The target was an RloB domain-containing protein from Burkholderiales.

Target sequence: MAKRAAPPAQHAVRRAALLVGEGFAEQAFLSHLKSLYVQRGTKYITIKTAKGKGGAYVLNFALNQSRYFAFDEVAAMLDTDAAWGDDQRALAAREKVLVFECQPCLEALLLAVAGERVPQGNSARIKRAFEQALGGEAHDPKLYLNKFPKQVLDDACKRLPVLAAVVKFLTD

Starting minibinder, 67 residues: QSPDEEFLKEEEEDEEDGDFPDEDYFASLAENPERREKVFDLLEKDLSPEFAEKIRQRYLKVAAKMQ

Predicted starting complex, target first:
């Protein structure tokens, strides 16, 4: 009984995807999106945190993880304020890693999702504005339960292409 | 030390298997035996037989729970 016909074609097997975030804020946010948008039995989503600074580090972490764990799709969500430029974009394209850029940082995207004003300035100013407007830090999972319900995210997808692209990656 | 080894060493040292792939990943391996064999071969060949066996043991625990 050890020899059998080859298994059915790929379409009988659910896709497995890797989504890498830079730090605990991305992990909290991406885990929240997964819980809201990914139905059991549709697509397998593995979220990992690179635990390193800069977009190049996040991209290399994603490449290393994909090398050993054989995902069908690989994506990274990363801030553009450090170690990120055209060389890294070209590498991601060559390696077929989809990149969700947060300009300059995740908190800017989250403020826009919440319908709050995104101040001009560096990432430190934007992170302070986020904490003031939303009453917590972006790495706190409870913030997302309280301030980012699905309806808010659905509405934001209509106006924020990066968010819409992340949700499409999780569901497609 | 290469960045690859440093990342994987950090994952191997977690107290609760928190850095190992999650249950969704292992469910994906249960459904795709061809991918599963490829992954364990890659882990053994490119890293170590010891690490591949640790991942295999974690897979078996998760797969048994899935029934």
């Amino acid at each position: 009984m050890a020899k059998r016909a080859a298994p059915p074609a790929q379409h009988a097997v659910r896709r497995a995807a890797l989504l890498v975030g830079e730090g605990f804020a991305e992990q909290a946010f991406l885990s929240h999106l997964k819980s809201l948008y990914v139905q059991r039995g549709t697509k397998y989503i593995t979220i990992k945190t690179a635990k390193g600074k800069g977009g190049a580090y996040v991209l290399n972490f994603a490449l290393n993880q994909s090398r050993y764990f054989a995902f069908d799709e690989v994506a990274a969500m990363l801030d553009t304020d450090a170690a990120w430029g055209d060389d890294q974009r070209a590498l991601a394209a060559r390696e077929k890693v989809l990149v969700f850029e947060c300009q300059p940082c995740l908190e800017a995207l989250l403020l826009a999702v919440a319908g709050e004003r995104v101040p001009q300035g560096n990432s430190a100013r934007i992170k302070r504005a986020f904490e003031q407007a939303l009453g917590g830090e972006a790495h706190d999972p409870k913030l997302y339960l309280n301030k980012f319900p699905k309806q808010v995210l659905d509405d934001a997808c209509k106006r924020l292409p990066v968010l819409a692209a992340v949700v499409k990656f999780l569901t497609d | 030390q290469s960045p690859d080894e440093e990342f994987l060493k950090e994952e191997e040292e977690d107290e609760e298997d928190g850095d190992f792939p999650d249950e969704d990943y292992f469910a994906s391996l249960a459904e795709n035996p061809e991918r599963r064999e490829k992954v364990f071969d890659l882990l053994e060949k490119d890293l170590s037989p010891e690490f591949a066996e640790k991942i295999r043991q974690r897979y078996l625990k998760v797969a048994a729970k899935m029934q």

The site offered an aromatic patch formed by target Y68, F69 and F71, a strand bearing Y44, and positive charges at R14, K34 and K51. The binder initially met it through its second and third helices and adjoining loops. Every complex here was modeled, so structures and binding outcomes alike were predictions rather than measurements.

## Mutant 1: D4A and E10D

With D4A and E10D in the first helix, predicted binding was stronger. Neither position had held a steady contact. Now A4 rested against target F69, D10 formed a salt bridge with target K51, and binder F7 settled onto target Q65 and F69. Engaging this helix probably helped, though neither edit was tested alone. This became the template, the best design so far.

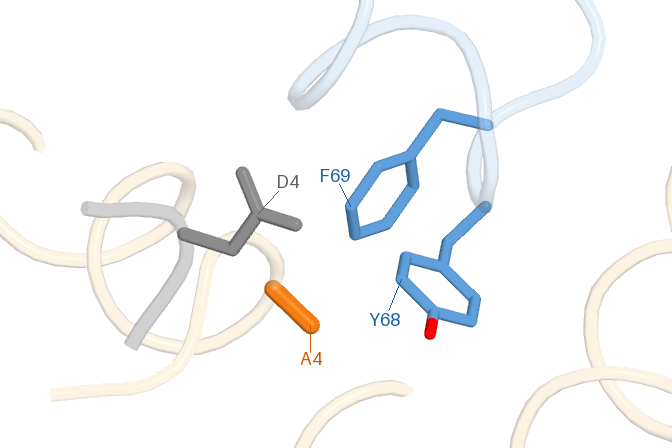
D4A near target Y68 and F69, with the old side chain gray, the new one orange and target residues blue. These views use one predicted model apiece and draw its polar contacts as dashes; a bond that most other predictions lack is treated as absent in the text.

## Mutant 2: Y25L and S28K

Y25L and S28K, in the second helix, were computed to be highly unfavorable. Binder Y25 had lain against target F69 and F71, and S28 against target Y44. The mutant yielded no reliable pose, leaving the responsible edit unclear. The template stayed.

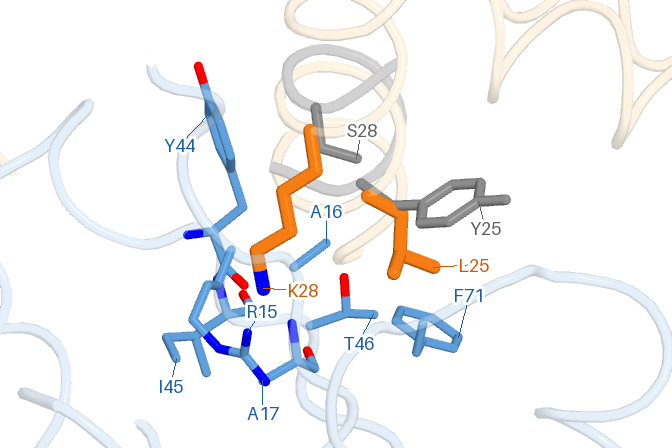
Y25L and S28K overlaid on the earlier pose, near target Y44, T46 and F71.

## Mutant 3: E11M

The E11M mutant was predicted to bind far better. In the first helix, a glutamate without a lasting partner became a methionine touching target F69, plausibly because a flexible, nonpolar chain suits an aromatic face. The pose shifted, and binder D10 now hydrogen-bonded to target Y57 and leaned on F61. E11M was carried forward.

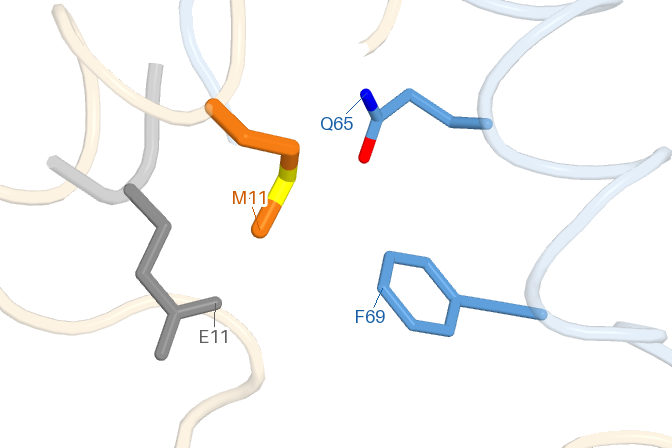
E11M beside target Q65 and F69.

## Mutant 4: N32L and L47M

Predicted binding weakened with N32L, in a loop, and L47M, in the third helix. Each kept its target partner, V13 and Y68 respectively. Hydrogen bonds came and went elsewhere, but the contacts offered no clear explanation. Both edits were dropped.

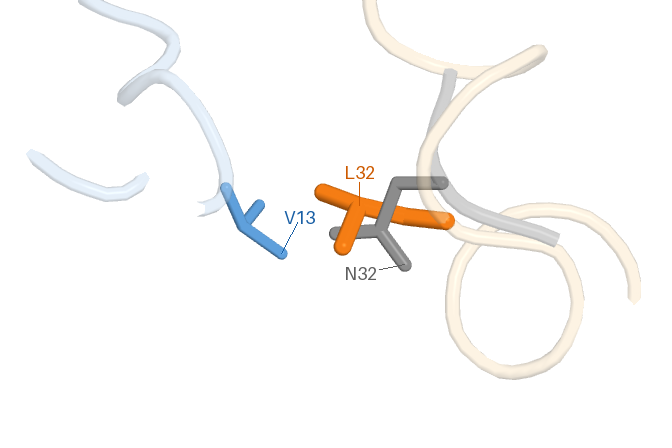
N32L beside target V13.

## Mutant 5: D10E and E31D

D10E and E31D left predicted binding essentially unchanged. Binder position 10 traded its hydrogen bond to target Y57 for one to Q65. In the second helix, the shorter D31 lost touch with target V13 but kept the salt bridge to R14 and hydrogen bond to Y44. Retaining the acids may have sufficed. The template stood.

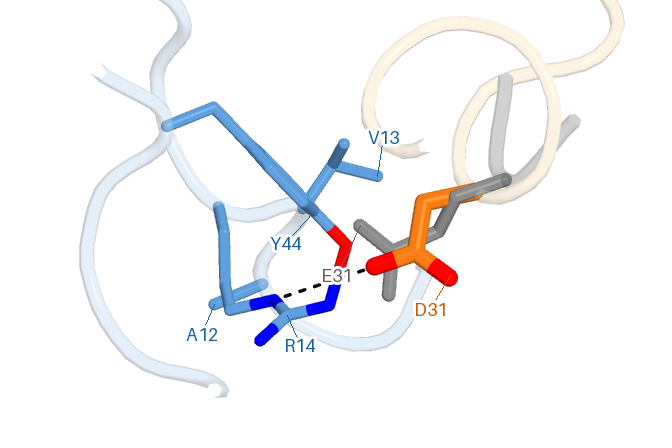
E31D among target V13, R14 and Y44.

## Mutant 6: Y25H

Y25H alone was computed to be unfavorable. Like tyrosine, histidine lay against target F69 and F71 and hydrogen-bonded to the F69 backbone, although binder P21 lost contact with F69. The more polar ring probably suited this greasy patch less well. Tyrosine stayed.

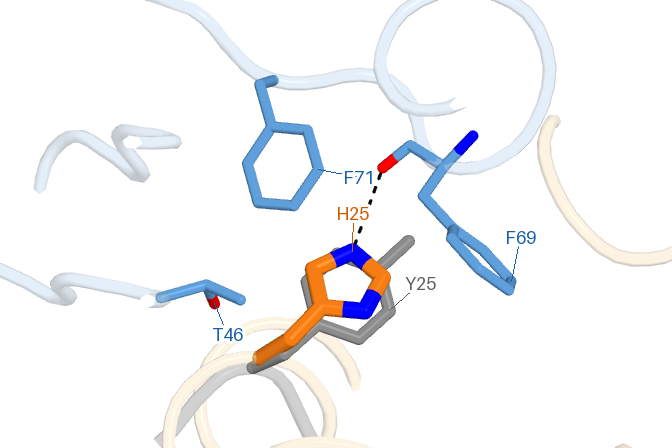
Y25H near target T46, F69 and F71.

## Mutant 7: Y25K and L42F

With Y25K and L42F, predicted binding was much weaker. Binder Y25 had covered target F69 and F71, and third-helix L42 had touched target Y68; now no dependable pose emerged. Burying a charged lysine could be costly, but the bulkier phenylalanine might also have contributed. Neither was kept.

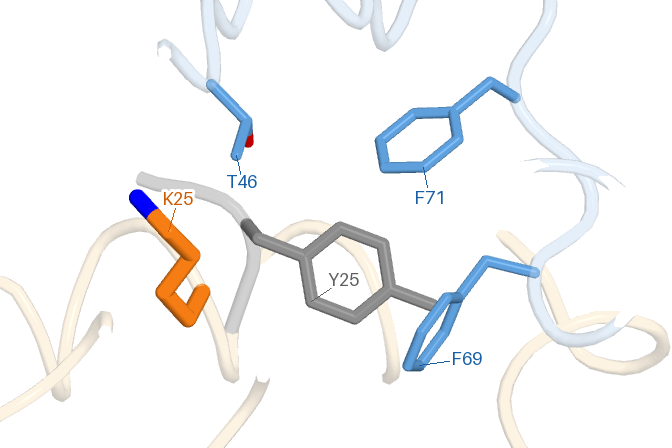
Y25K near target T46, F69 and F71.

## Mutant 8: F20Y and Y25H

The mutant combining F20Y and Y25H was predicted to bind worse. In the binder's loop, F20 had grazed target K48, whereas Y20 found no regular partner. H25 still touched target F69 and F71, without the backbone hydrogen bond. Histidine's earlier showing suggested it could account for the decline. The template remained.

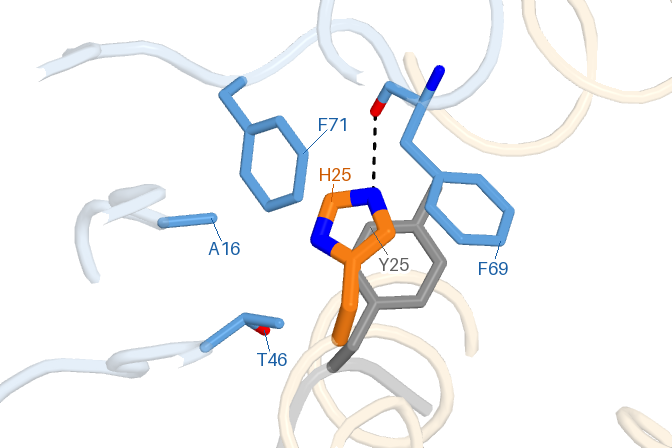
Y25H with target A16, T46, F69 and F71.

## Mutant 9: D19I and Y25F

D19I and Y25F together were computed to be favorable. Loop residue D19 had no stable contact in the template, while I19 brushed target F24, T49 and K51. F25 still lay on target F69 and F71 but lacked tyrosine's hydrogen bond; binder R35 now bonded to the F69 backbone. Added nonpolar surface may have helped, with the credit undivided. This became the template.

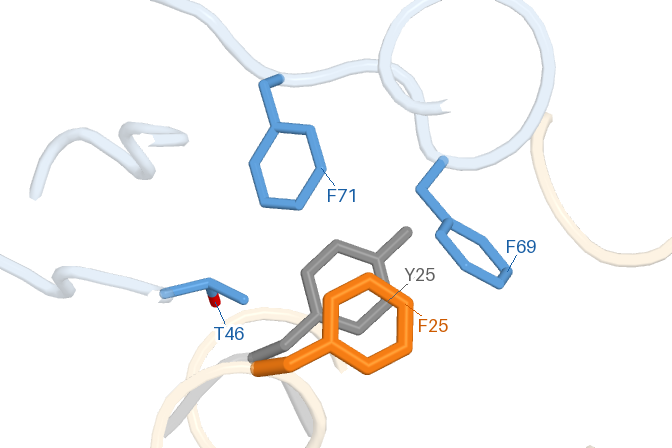
Y25F against target T46, F69 and F71.

## Mutant 10: A4E

A4E made predicted binding far weaker. Binder A4 had lightly touched target Y68, and glutamate made no persistent contact. Along the same helix, D10 lost target Y57, and E13 lost target K51 and K53. An acid here seemed to unsettle the helix's placement, consistent with the earlier gain when D4 was replaced. Alanine stayed.

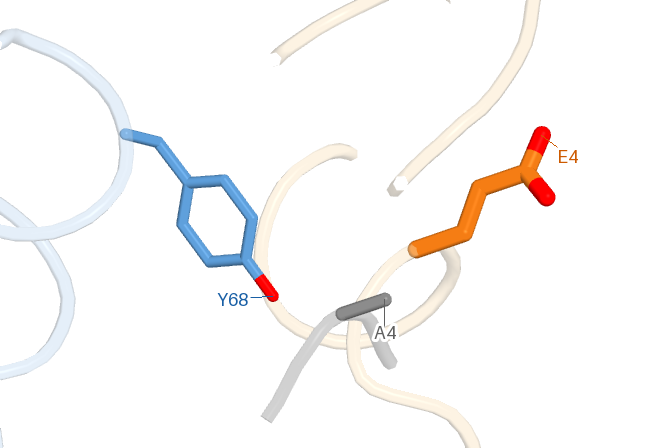
A4E beside target Y68.

## Mutant 11: F25L

For F25L, predicted binding was stronger. Leucine kept target F69 and F71 and added T46, through packing and a backbone hydrogen bond. Binder D24 also bonded to the target I45 backbone, so a smaller hydrophobe perhaps let the second helix approach the strand. This cast suspicion on S28K in mutant 2, although that template differed. F25L was adopted.

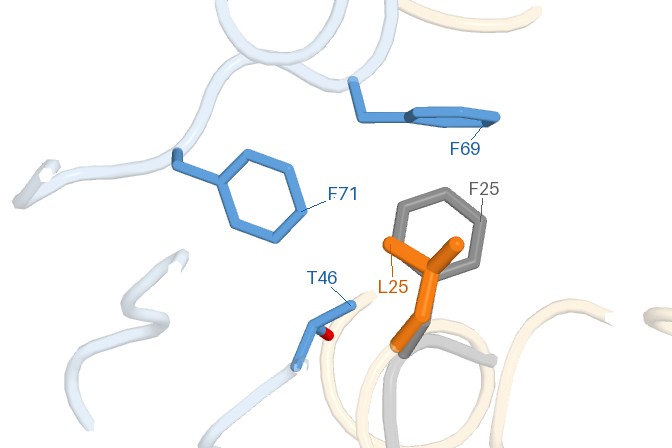
F25L among target T46, F69 and F71.

## Mutant 12: D24T

The D24T mutant was predicted to bind about as well as the template. Binder D24 had made a salt bridge with target K34, touched Y44 and bonded to the I45 backbone. Threonine hydrogen-bonded to K34 and rested on Y44 and I45, suggesting that the charge was dispensable. The template kept aspartate.

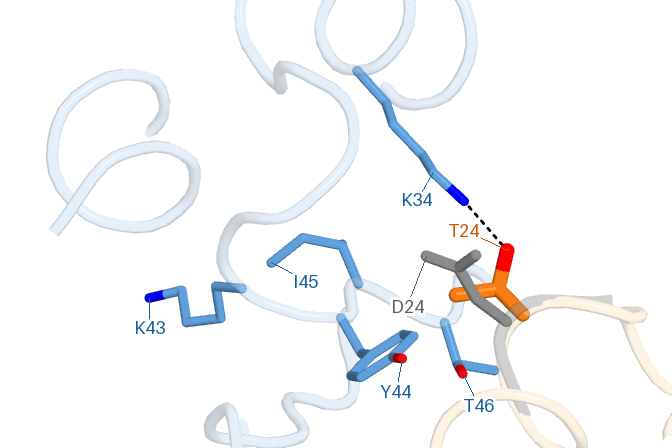
D24T near target K34, Y44 and I45.

## Mutant 13: D24N and L42E

D24N with L42E was computed to be strongly unfavorable. No trustworthy pose remained to compare with binder D24's contacts around target K34, or L42's packing against target R67 and Y68. Since neutral threonine had been tolerated at 24, the new charge at 42 was the likelier cause, though unproven. Both edits were discarded.

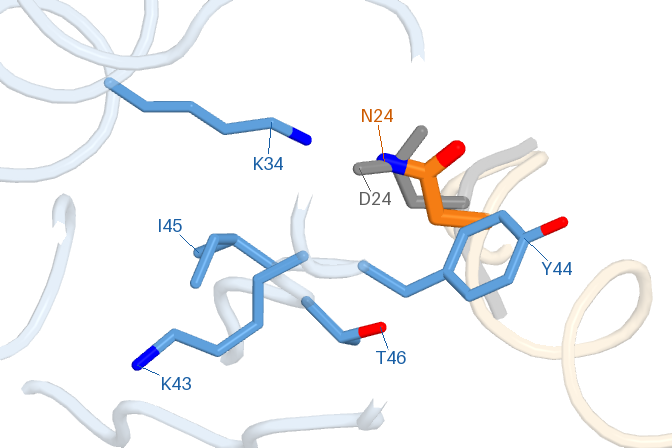
D24N near target K34, Y44 and I45.

## Mutant 14: V39S and L43V

Predicted binding was weaker with V39S and L43V in the third helix. Binder V39 had packed against target Y68 and F69; serine kept F69 but met Y68 through a hydrogen bond to its backbone. V43, like leucine, touched Y68, while binder M11 lost F69. The smaller side chains probably covered these rings less well. The template held.

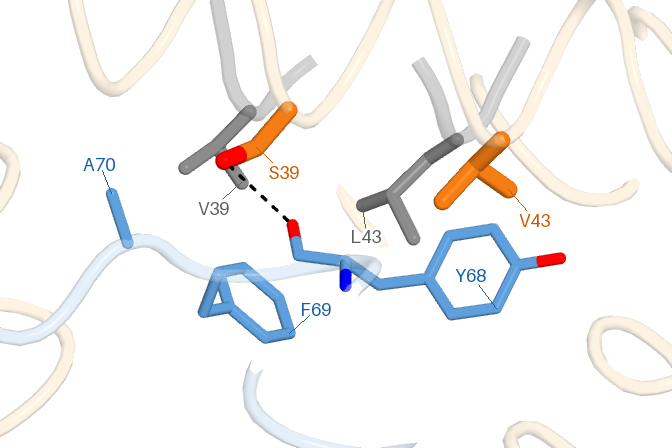
V39S and L43V beside target Y68, F69 and A70.

## Mutant 15: D14G

The D14G mutant was predicted to bind much worse. First-helix D14 had formed a salt bridge with target K51, which glycine merely skimmed. Binder E6 also lost its hydrogen bonds to target N60 and N64. Both the missing charge and glycine's tendency to loosen helices could explain this. Aspartate was retained.

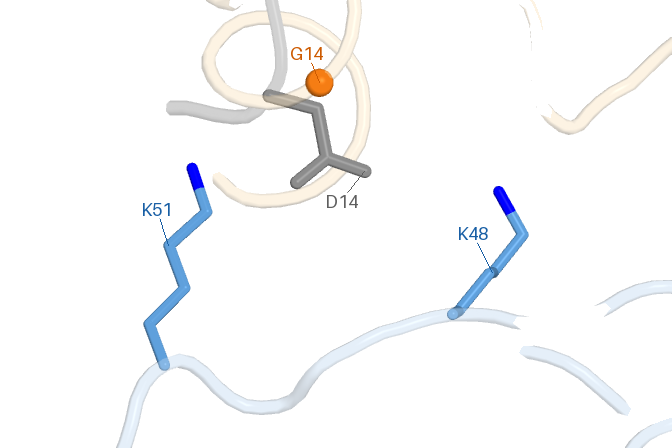
D14G near target K48 and K51.

## Mutant 16: D24Y and L43A

D24Y and L43A weakened predicted binding. Binder Y24 kept target Y44 but gave up aspartate's links to K34 and the I45 backbone. A43 no longer reached target Y68 as leucine had. Either loss could have mattered, and the template was unchanged.

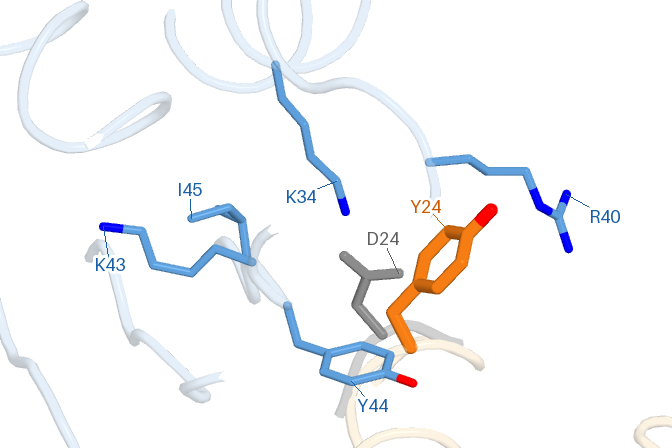
D24Y near target K34, Y44 and I45.

## What this target wanted

The best design was mutant 11, differing from the start by D4A, E10D, E11M, D19I and Y25L. Its modeled interface was confident, and its predicted binding far stronger than the start's.

Final sequence: QSPAEEFLKDMEEDEEDGIFPDEDLFASLAENPERREKVFDLLEKDLSPEFAEKIRQRYLKVAAKMQ

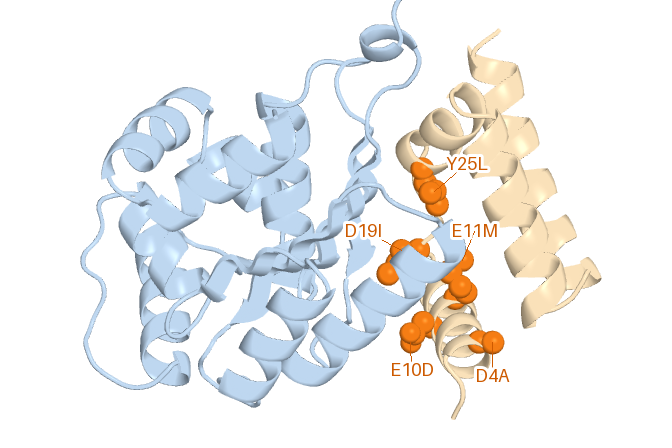
The final complex, with target pale blue, binder pale orange and changed side chains as orange spheres.

The predictions favored nonpolar cover for target Y68, F69 and F71, supplied by binder F7, M11, L25, V39, L42 and L43. Methionine at 11 and leucine at 25 had the clearest support, each from a single edit.

Around that core, they favored polar partners: binder D14 for target K51, an acid at 31 for target R14, and aspartate or threonine at 24 for target K34. Binder E6, D10 and D22 added polar contacts, while A27 and S28 sat against target Y44.

They disfavored glutamate at binder position 4, glycine at 14 and histidine at 25. Less certainly, because these edits came in pairs, they argued against lysine at 25 or 28, glutamate at 42, and smaller side chains at 39 and 43.